Editing an antibody Fv against RuvA

How does an antibody grip a surface crowded with lysines and arginines? Their flexible, charged side chains are costly to pull out of water, and at this site they sit among acidic residues and glycine-containing loops. The target is the Holliday junction branch migration subunit RuvA from Salinibacter ruber. All structures and effects on binding here are computed from a model's assessment of the interface, not measured.

Target sequence: MIDYVSGTLVDKTTDSALVDVNGLGYRVHVPTSTYKRLPDTDEEVTLHTYHYLREDDESLYGFATKAERTVFETMTGVSRVGPKLALSALSAMTPTELRDHVMEGDKSRLTQISGVGTKTADRLIVELRDRLADLDVLEDTSPLSGGSDARAEARADALEALTELGLSKADAERSIRQVLRDNAGIQSADELVRRALKADQE

Starting antibody: VH: QVQLQESGPGLVRPSQTLSLTCTVSGYSISSGYYWSWVRQPPGRGLEWIGYIYYSGSTTYNPSLKSRVTMLRDTSKNQFSLRLSSVTAADTAVYYCARDSYSYGSGSYYNPFDYWGQGSLVTVSS VL: DIQMTQSPSSLSASVGDRVTITCRASQSISSYLNWYQQKPGKAPKLLIYAASSLQSGVPSRFSGSGSGTDFTFTISSLQPEDIATYYCQQSYDTPLTFGQGTKVEIK

Here is the predicted structure of the unmutated complex.
Amino acid sequence: MIDYVSGTLVDKTTDSALVDVNGLGYRVHVPTSTYKRLPDTDEEVTLHTYHYLREDDESLYGFATKAERTVFETMTGVSRVGPKLALSALSAMTPTELRDHVMEGDKSRLTQISGVGTKTADRLIVELRDRLADLDVLEDTSPLSGGSDARAEARADALEALTELGLSKADAERSIRQVLRDNAGIQSADELVRRALKADQE
Amino acid sequence: QVQLQESGPGLVRPSQTLSLTCTVSGYSISSGYYWSWVRQPPGRGLEWIGYIYYSGSTTYNPSLKSRVTMLRDTSKNQFSLRLSSVTAADTAVYYCARDSYSYGSGSYYNPFDYWGQGSLVTVSS
Amino acid sequence: DIQMTQSPSSLSASVGDRVTITCRASQSISSYLNWYQQKPGKAPKLLIYAASSLQSGVPSRFSGSGSGTDFTFTISSLQPEDIATYYCQQSYDTPLTFGQGTKVEIK
Repeated sequence: MIDYVSGTLVDKTTDSALVDVNGLGYRVHVPTSTYKRLPDTDEEVTLHTYHYLREDDESLYGFATKAERTVFETMTGVSRVGPKLALSALSAMTPTELRDHVMEGDKSRLTQISGVGTKTADRLIVELRDRLADLDVLEDTSPLSGGSDARAEARADALEALTELGLSKADAERSIRQVLRDNAGIQSADELVRRALKADQE
Repeated sequence: QVQLQESGPGLVRPSQTLSLTCTVSGYSISSGYYWSWVRQPPGRGLEWIGYIYYSGSTTYNPSLKSRVTMLRDTSKNQFSLRLSSVTAADTAVYYCARDSYSYGSGSYYNPFDYWGQGSLVTVSS
Repeated sequence: DIQMTQSPSSLSASVGDRVTITCRASQSISSYLNWYQQKPGKAPKLLIYAASSLQSGVPSRFSGSGSGTDFTFTISSLQPEDIATYYCQQSYDTPLTFGQGTKVEIK
């Protein structure tokens, strides 16, 4: 129902944000990864939200990225997977990391999530494998308050350059992801483009 | 209503294999939950033996893993326990039980919500 | 393995007394702690799950609290039908483990 909230950050805790939207205060539960990206109070913020409603549980959850919200929504849509578990997962690892561990059946990595024991890890692997298989996202480090991450800017510039050079958006994203997997420290769009074009040549 | 019922021999000789079957009514064992065996020696506490997940995967107590096999027969809605090379120490009441899903505080929890009445198995020469 | 240590191992109390049993886990189990009542010759019966949630049909004199490693089970006013052995059990990680039990008797 509520897809996002955008307004003034009135208050924040390690697991929530209070956002004032023209006189309406929305308290939004957030994973630690989103909390760390929140601006100072009295600054503007936008969160992607999911309204979770059960007979005995009603809460608004918020995320820095659409990928995080998609993971949360996907996880809580699985029978016997609740919002507390989904938040713990997103607090412990990125959407891409979670997908990869589920796809590989890596129980030992999943049990490192707070509140996740062997039974819960088995349940995640069995129930989520097909639902997360198509989650194809670049890792998103964009700040929430209009600041910029040099690597995020370099990735955006490289993607634009590669598409202008004739690659499809999907091919460009795949090539950039492969380059960054092998060379995580690259912050130059020019270097990303050069290496991505070499990888695309096969 | 979900009901669990143990069946099998009440007397087993040392070194032989103990075999028990749990018959489940009111729920298909391939549709959900973990299905467990728990035992209790006379006058003693409870020991979890293992479970079989509704998908068919099994997990056993490491203390018994070398001697335990659990199987299911979905056509009869049954799951079974085999414990090999038994000794007098394996004399116990054997329970089958369901690991439920109970929601609370944003999470699902797995208590044992349904139990069979228990079957005493005596290991005696 | 997660060891569950119950205290006391037995107790004797009068009808109407408040009874308290403790359970300690060897590592954090969050709130994945259940309490069972077992009467002689019977299967265990679930009383409390998730440390503090009362199972349907269980009298309100039974309660539980705690999280992490330290848990408490309370009978607010002991009744004659509460004579039983009580077990805590963690469902956080395998092997699933029980406390050694607490036998409750009427004095």

Numbering is sequential along each chain, not by an antibody scheme. Each mutant is made from and compared with the current lead, initially the starting antibody, which has no reliable modelled pose.

What does heavy-chain Y101W in CDR-H3 do?

Result: The mutant ranks as poorly as the start and is dropped. A larger aromatic ring alone yields no dependable pose.

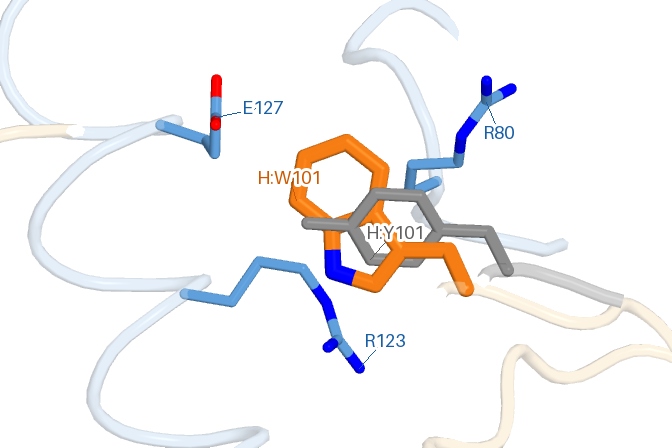
Heavy-chain Y101W near target R80, R123 and E127, with the old side chain gray, the new one orange and target residues blue. Here and below, any dashes link polar atoms that lie close in one sampled model; the discussion ignores those that don't recur across predictions.

What about two acids in CDR-H3, heavy-chain S107D/N110E?

Result: The ranking stays equally poor, and the start remains the current lead. Negative charge complements a basic site in principle, but this pair does not settle the antibody onto it.

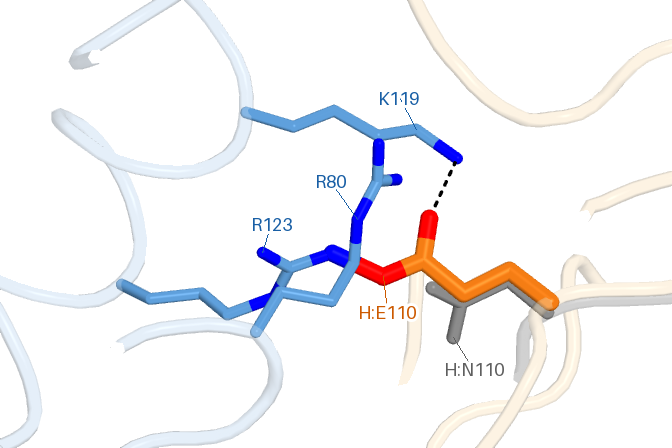
Heavy-chain N110E with target R80, K119 and R123, the old binder overlaid on the new pose.

How does heavy-chain Y33D/S102D, with acids in CDR-H1 and CDR-H3, fare?

Result: It ranks no differently and is discarded. The pose is still too uncertain for contacts to be read.

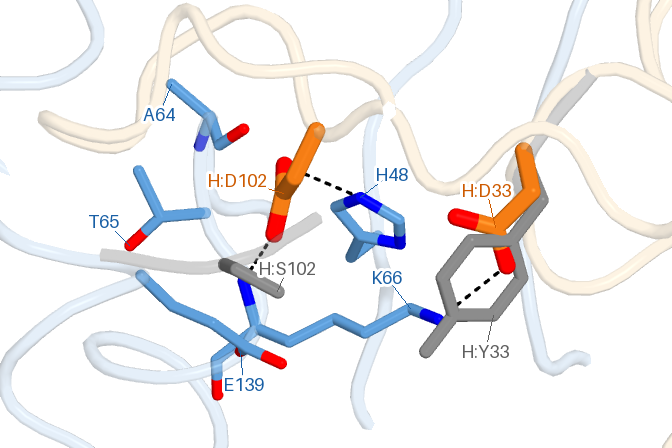
Heavy-chain Y33D/S102D with target H48, K66 and E139, the old binder overlaid on the new pose.

What follows from heavy-chain G32D/N110D/P111A?

Result: The modelled interaction gets much stronger, and this mutant becomes the current lead. A credible pose appears, with salt bridges from D32 in CDR-H1 to target R80 and from D110 in CDR-H3 to target K119 and R123. Heavy-chain A111 makes no lasting contact, though losing proline may relax the loop. Well-placed acids plausibly help, but no single edit can be credited.

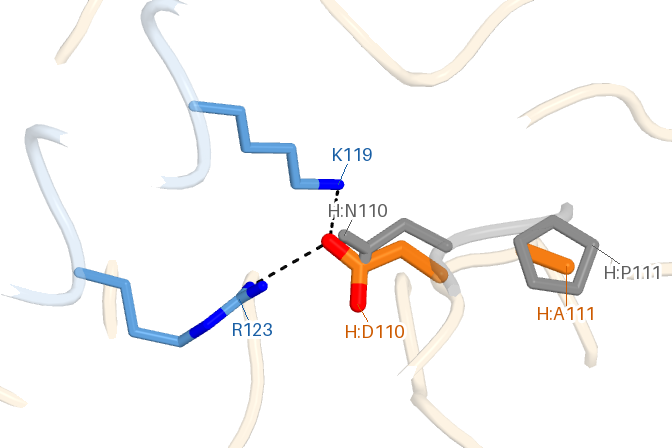
Heavy-chain N110D/P111A with target K119 and R123.

What happens with heavy-chain D99M/Y101E/G106E plus light-chain L96W?

Result: The edits are predicted to impair binding severely and are rejected. In the current lead, heavy-chain D99 pairs with target K119, heavy-chain Y101 rests against target R80, and heavy-chain G106 shares a backbone hydrogen bond with target K84. Light-chain L96 only grazes target K119. The mutant has no reliable pose, perhaps because several CDR-H3 contacts are disturbed together.

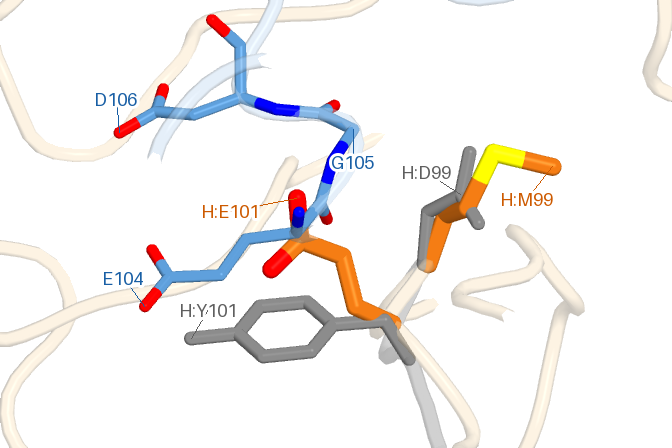
Heavy-chain D99M/Y101E with target E104, G105 and D106, the old binder overlaid on the new pose.

How does heavy-chain S55V/S107E/Y108N compare?

Result: It ranks far worse, loses its defined pose and is set aside. The two serines had only marginal contacts, whereas heavy-chain Y108 lay across target S79 through G82 and hydrogen-bonded to target R54 and the S79 backbone. Losing that ring is the likeliest cause, though it is not tested alone.

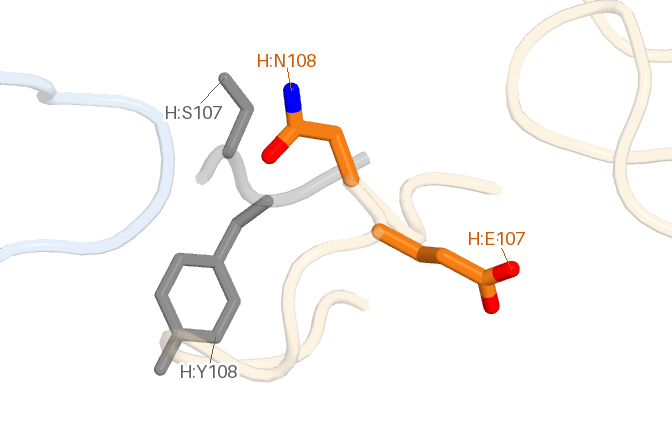
Heavy-chain S107E/Y108N, the old binder overlaid on the new pose.

What comes of reworking CDR-H3 with heavy-chain S102Y/G104T/S107D/D110E/A111P?

Result: This set is expected to enhance affinity, and all five edits carry forward. Where serine only brushed target K84, heavy-chain D107 sits against it and hydrogen-bonds to the backbone of target L85. An acid suits this spot near a helix's start, where backbone amides often lack partners. Heavy-chain E110 keeps the salt bridge to target R123 and touches K119 without bridging to it. The other three positions make no steady contact, so any contribution is probably indirect.

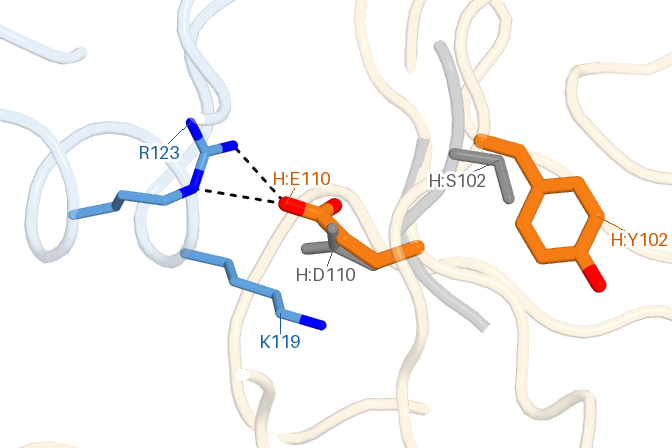
Heavy-chain S102Y/D110E with target K119 and R123.

What is the effect of heavy-chain S100D/Y108T with light-chain S91D?

Result: The modelled interaction gets much weaker, so the current lead stands. No trustworthy pose remains. Neither serine offered much contact, but threonine probably cannot replace the tyrosine that covered target R80, V81 and G82 and reached R54. The new acids may also be poorly accommodated.

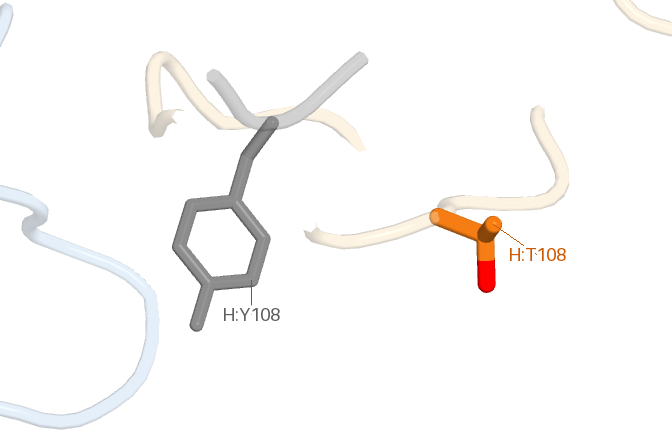
Heavy-chain Y108T, the old binder overlaid on the new pose.

Where does heavy-chain D32G/Y101W rank?

Result: It ranks better and becomes the current lead. Restoring glycine gives up the salt bridge to target R80, which therefore seems dispensable here. Heavy-chain W101 leans on target R80, whereas tyrosine touched both R80 and R123. A broad indole can suit arginine, but these contacts do not clearly explain the gain. Y101W did nothing for the starting antibody, so any benefit depends on context.

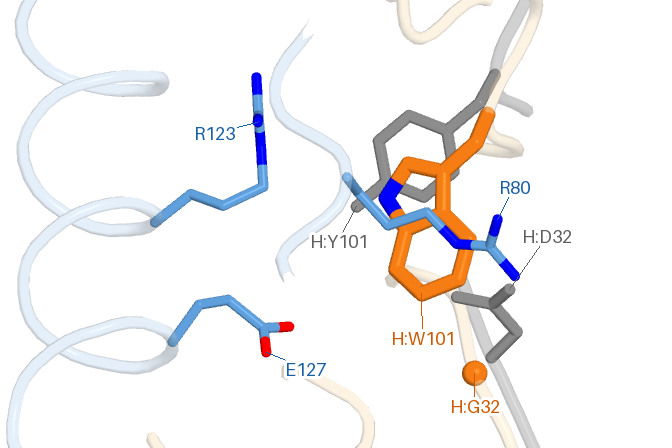
Heavy-chain D32G/Y101W with target R80, R123 and E127.

What does heavy-chain E110D with light-chain Y32W do?

Result: Predicted binding is about unchanged, and neither edit is kept. In the current lead, heavy-chain E110 bridges to both target K119 and R123, but the shorter acid here holds only K119. Light-chain W32 and Y92 gain hydrogen bonds to the backbone of target G115 and V116, respectively, while heavy-chain Y103 loses its packing against target D57. The gains and losses may cancel.

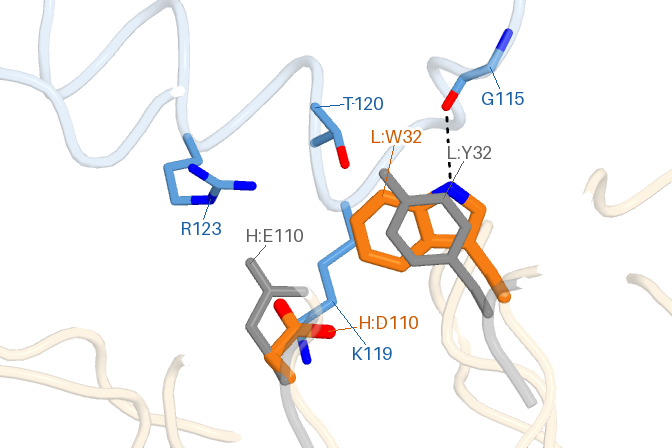
Heavy-chain E110D and light-chain Y32W with target G115, K119, T120 and R123.

How about heavy-chain S55Q with light-chain T94H?

Result: The mutant ranks about level, leaving the current lead in place. Heavy-chain Q55 stays peripheral. In CDR-L3, histidine preserves threonine's hydrogen bonds to target T118 and adds contact with D122. Heavy-chain Y103 gains contact with target Y52, but heavy-chain Y53 and Y54 and light-chain D93 lose some packing, suggesting an even trade.

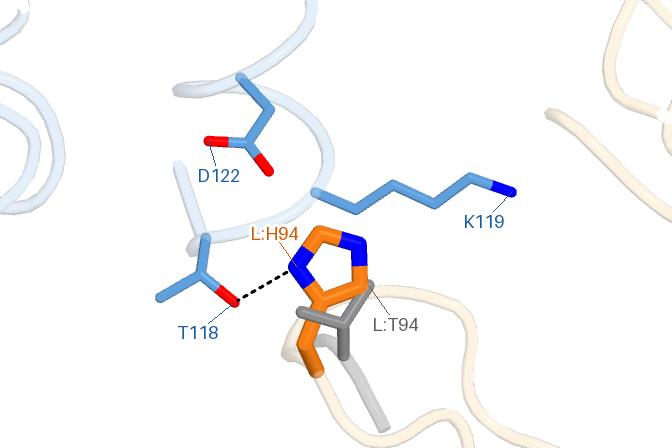
Light-chain T94H with target T118, K119 and D122.

What changes with heavy-chain S57R/W101Y?

Result: The pair is expected to reduce affinity and is dropped. In CDR-H2, serine scarcely reached target V126; arginine forms a salt bridge with target D122 but approaches the like charge of target K107. Heavy-chain Y101 still lies against target R80 and adds a hydrogen bond, while heavy-chain Y53 and Y103 and light-chain D93 lose packing. Repulsion, the smaller ring or both could be responsible.

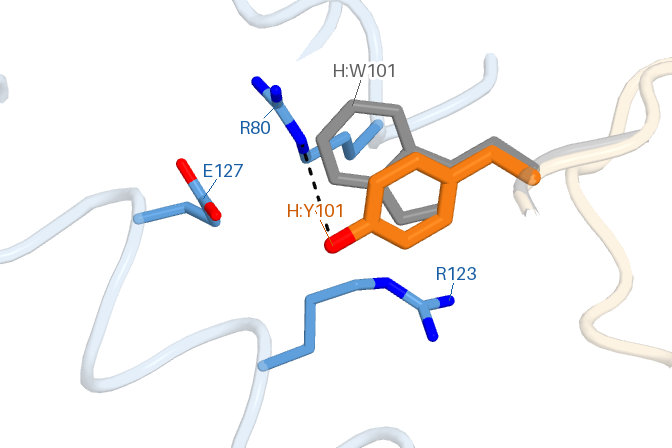
Heavy-chain W101Y with target R80, R123 and E127.

How does heavy-chain E110D fare alongside light-chain T94Y?

Result: The modelled interaction is about as strong as before, and the current lead stays. This time the aspartate bridges to both target K119 and R123. Light-chain Y94 keeps its backbone hydrogen bond to target T118 but trades the side-chain bond for one to D122. Heavy-chain Y54 gains a hydrogen bond to target R80, perhaps offset by lost packing at heavy-chain Y53 and Y103.

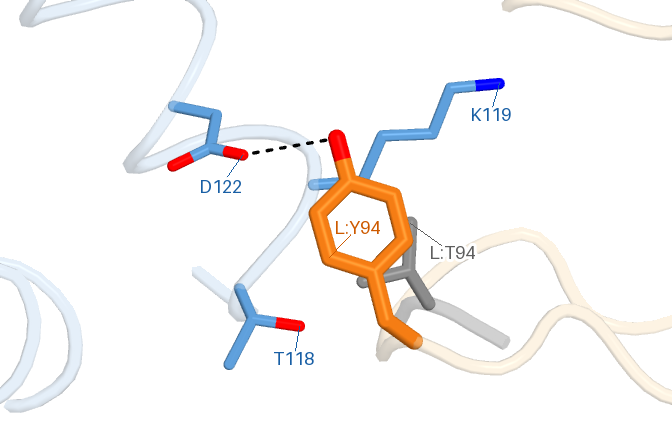
Light-chain T94Y with target T118, K119 and D122.

What follows from heavy-chain S55R/P111A with light-chain Y32W?

Result: The combination is predicted to impair binding greatly and is rejected. The pose becomes unreliable, which the old contacts do not explain: heavy-chain S55 skimmed target V126, light-chain Y32 skimmed target G115 and T120, and heavy-chain P111 had no steady partner. Both the alanine and the tryptophan were tolerated in other backgrounds, so an arginine facing a basic site is a reasonable but unproven suspect.

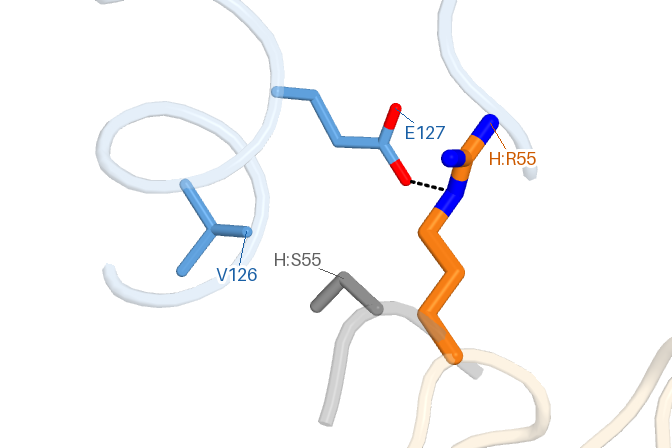
Heavy-chain S55R with target V126 and E127.

The best design overall carries heavy-chain Y101W/S102Y/G104T/S107D/N110E and an unchanged light chain. It ranks far better than the start and has a confidently predicted interface.

Final antibody: VH: QVQLQESGPGLVRPSQTLSLTCTVSGYSISSGYYWSWVRQPPGRGLEWIGYIYYSGSTTYNPSLKSRVTMLRDTSKNQFSLRLSSVTAADTAVYYCARDSWYYTSGDYYEPFDYWGQGSLVTVSS VL: DIQMTQSPSSLSASVGDRVTITCRASQSISSYLNWYQQKPGKAPKLLIYAASSLQSGVPSRFSGSGSGTDFTFTISSLQPEDIATYYCQQSYDTPLTFGQGTKVEIK

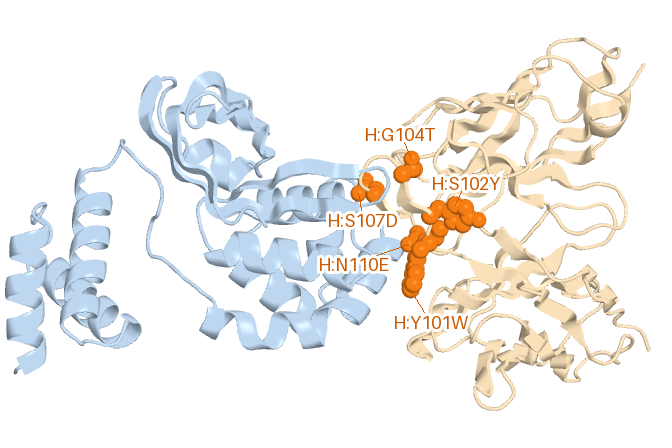
The whole final complex, with the target pale blue, the binder pale orange and side chains that differ from the start as orange spheres.

The predictions favor precisely placed acids in CDR-H3: heavy-chain D99 at target K119, heavy-chain D107 at target K84 and L85, and either glutamate or aspartate at heavy-chain 110, facing target K119 and R123.

They also favor aromatic rings around those charges. Heavy-chain Y108 covers the target's R80 to G82 loop, heavy-chain W101 meets target R80, and heavy-chain Y103 reaches target R54, D57 and P83. Heavy-chain Y34, Y51, Y53 and Y54 line the target helix from K119 to E127. Light-chain Y92, D93 and T94 hold target G115 through K119, partly by backbone hydrogen bonds, which may explain why light-chain 94 also accepts histidine or tyrosine.

The predictions disfavor combinations that shrink heavy-chain Y108, replace heavy-chain D99, Y101 and G106 together, or put arginine at heavy-chain 55 or 57, although each was tested only alongside other edits. Added negative charge is not enough: the favored designs pair their acids with specific partners and keep the aromatic packing intact.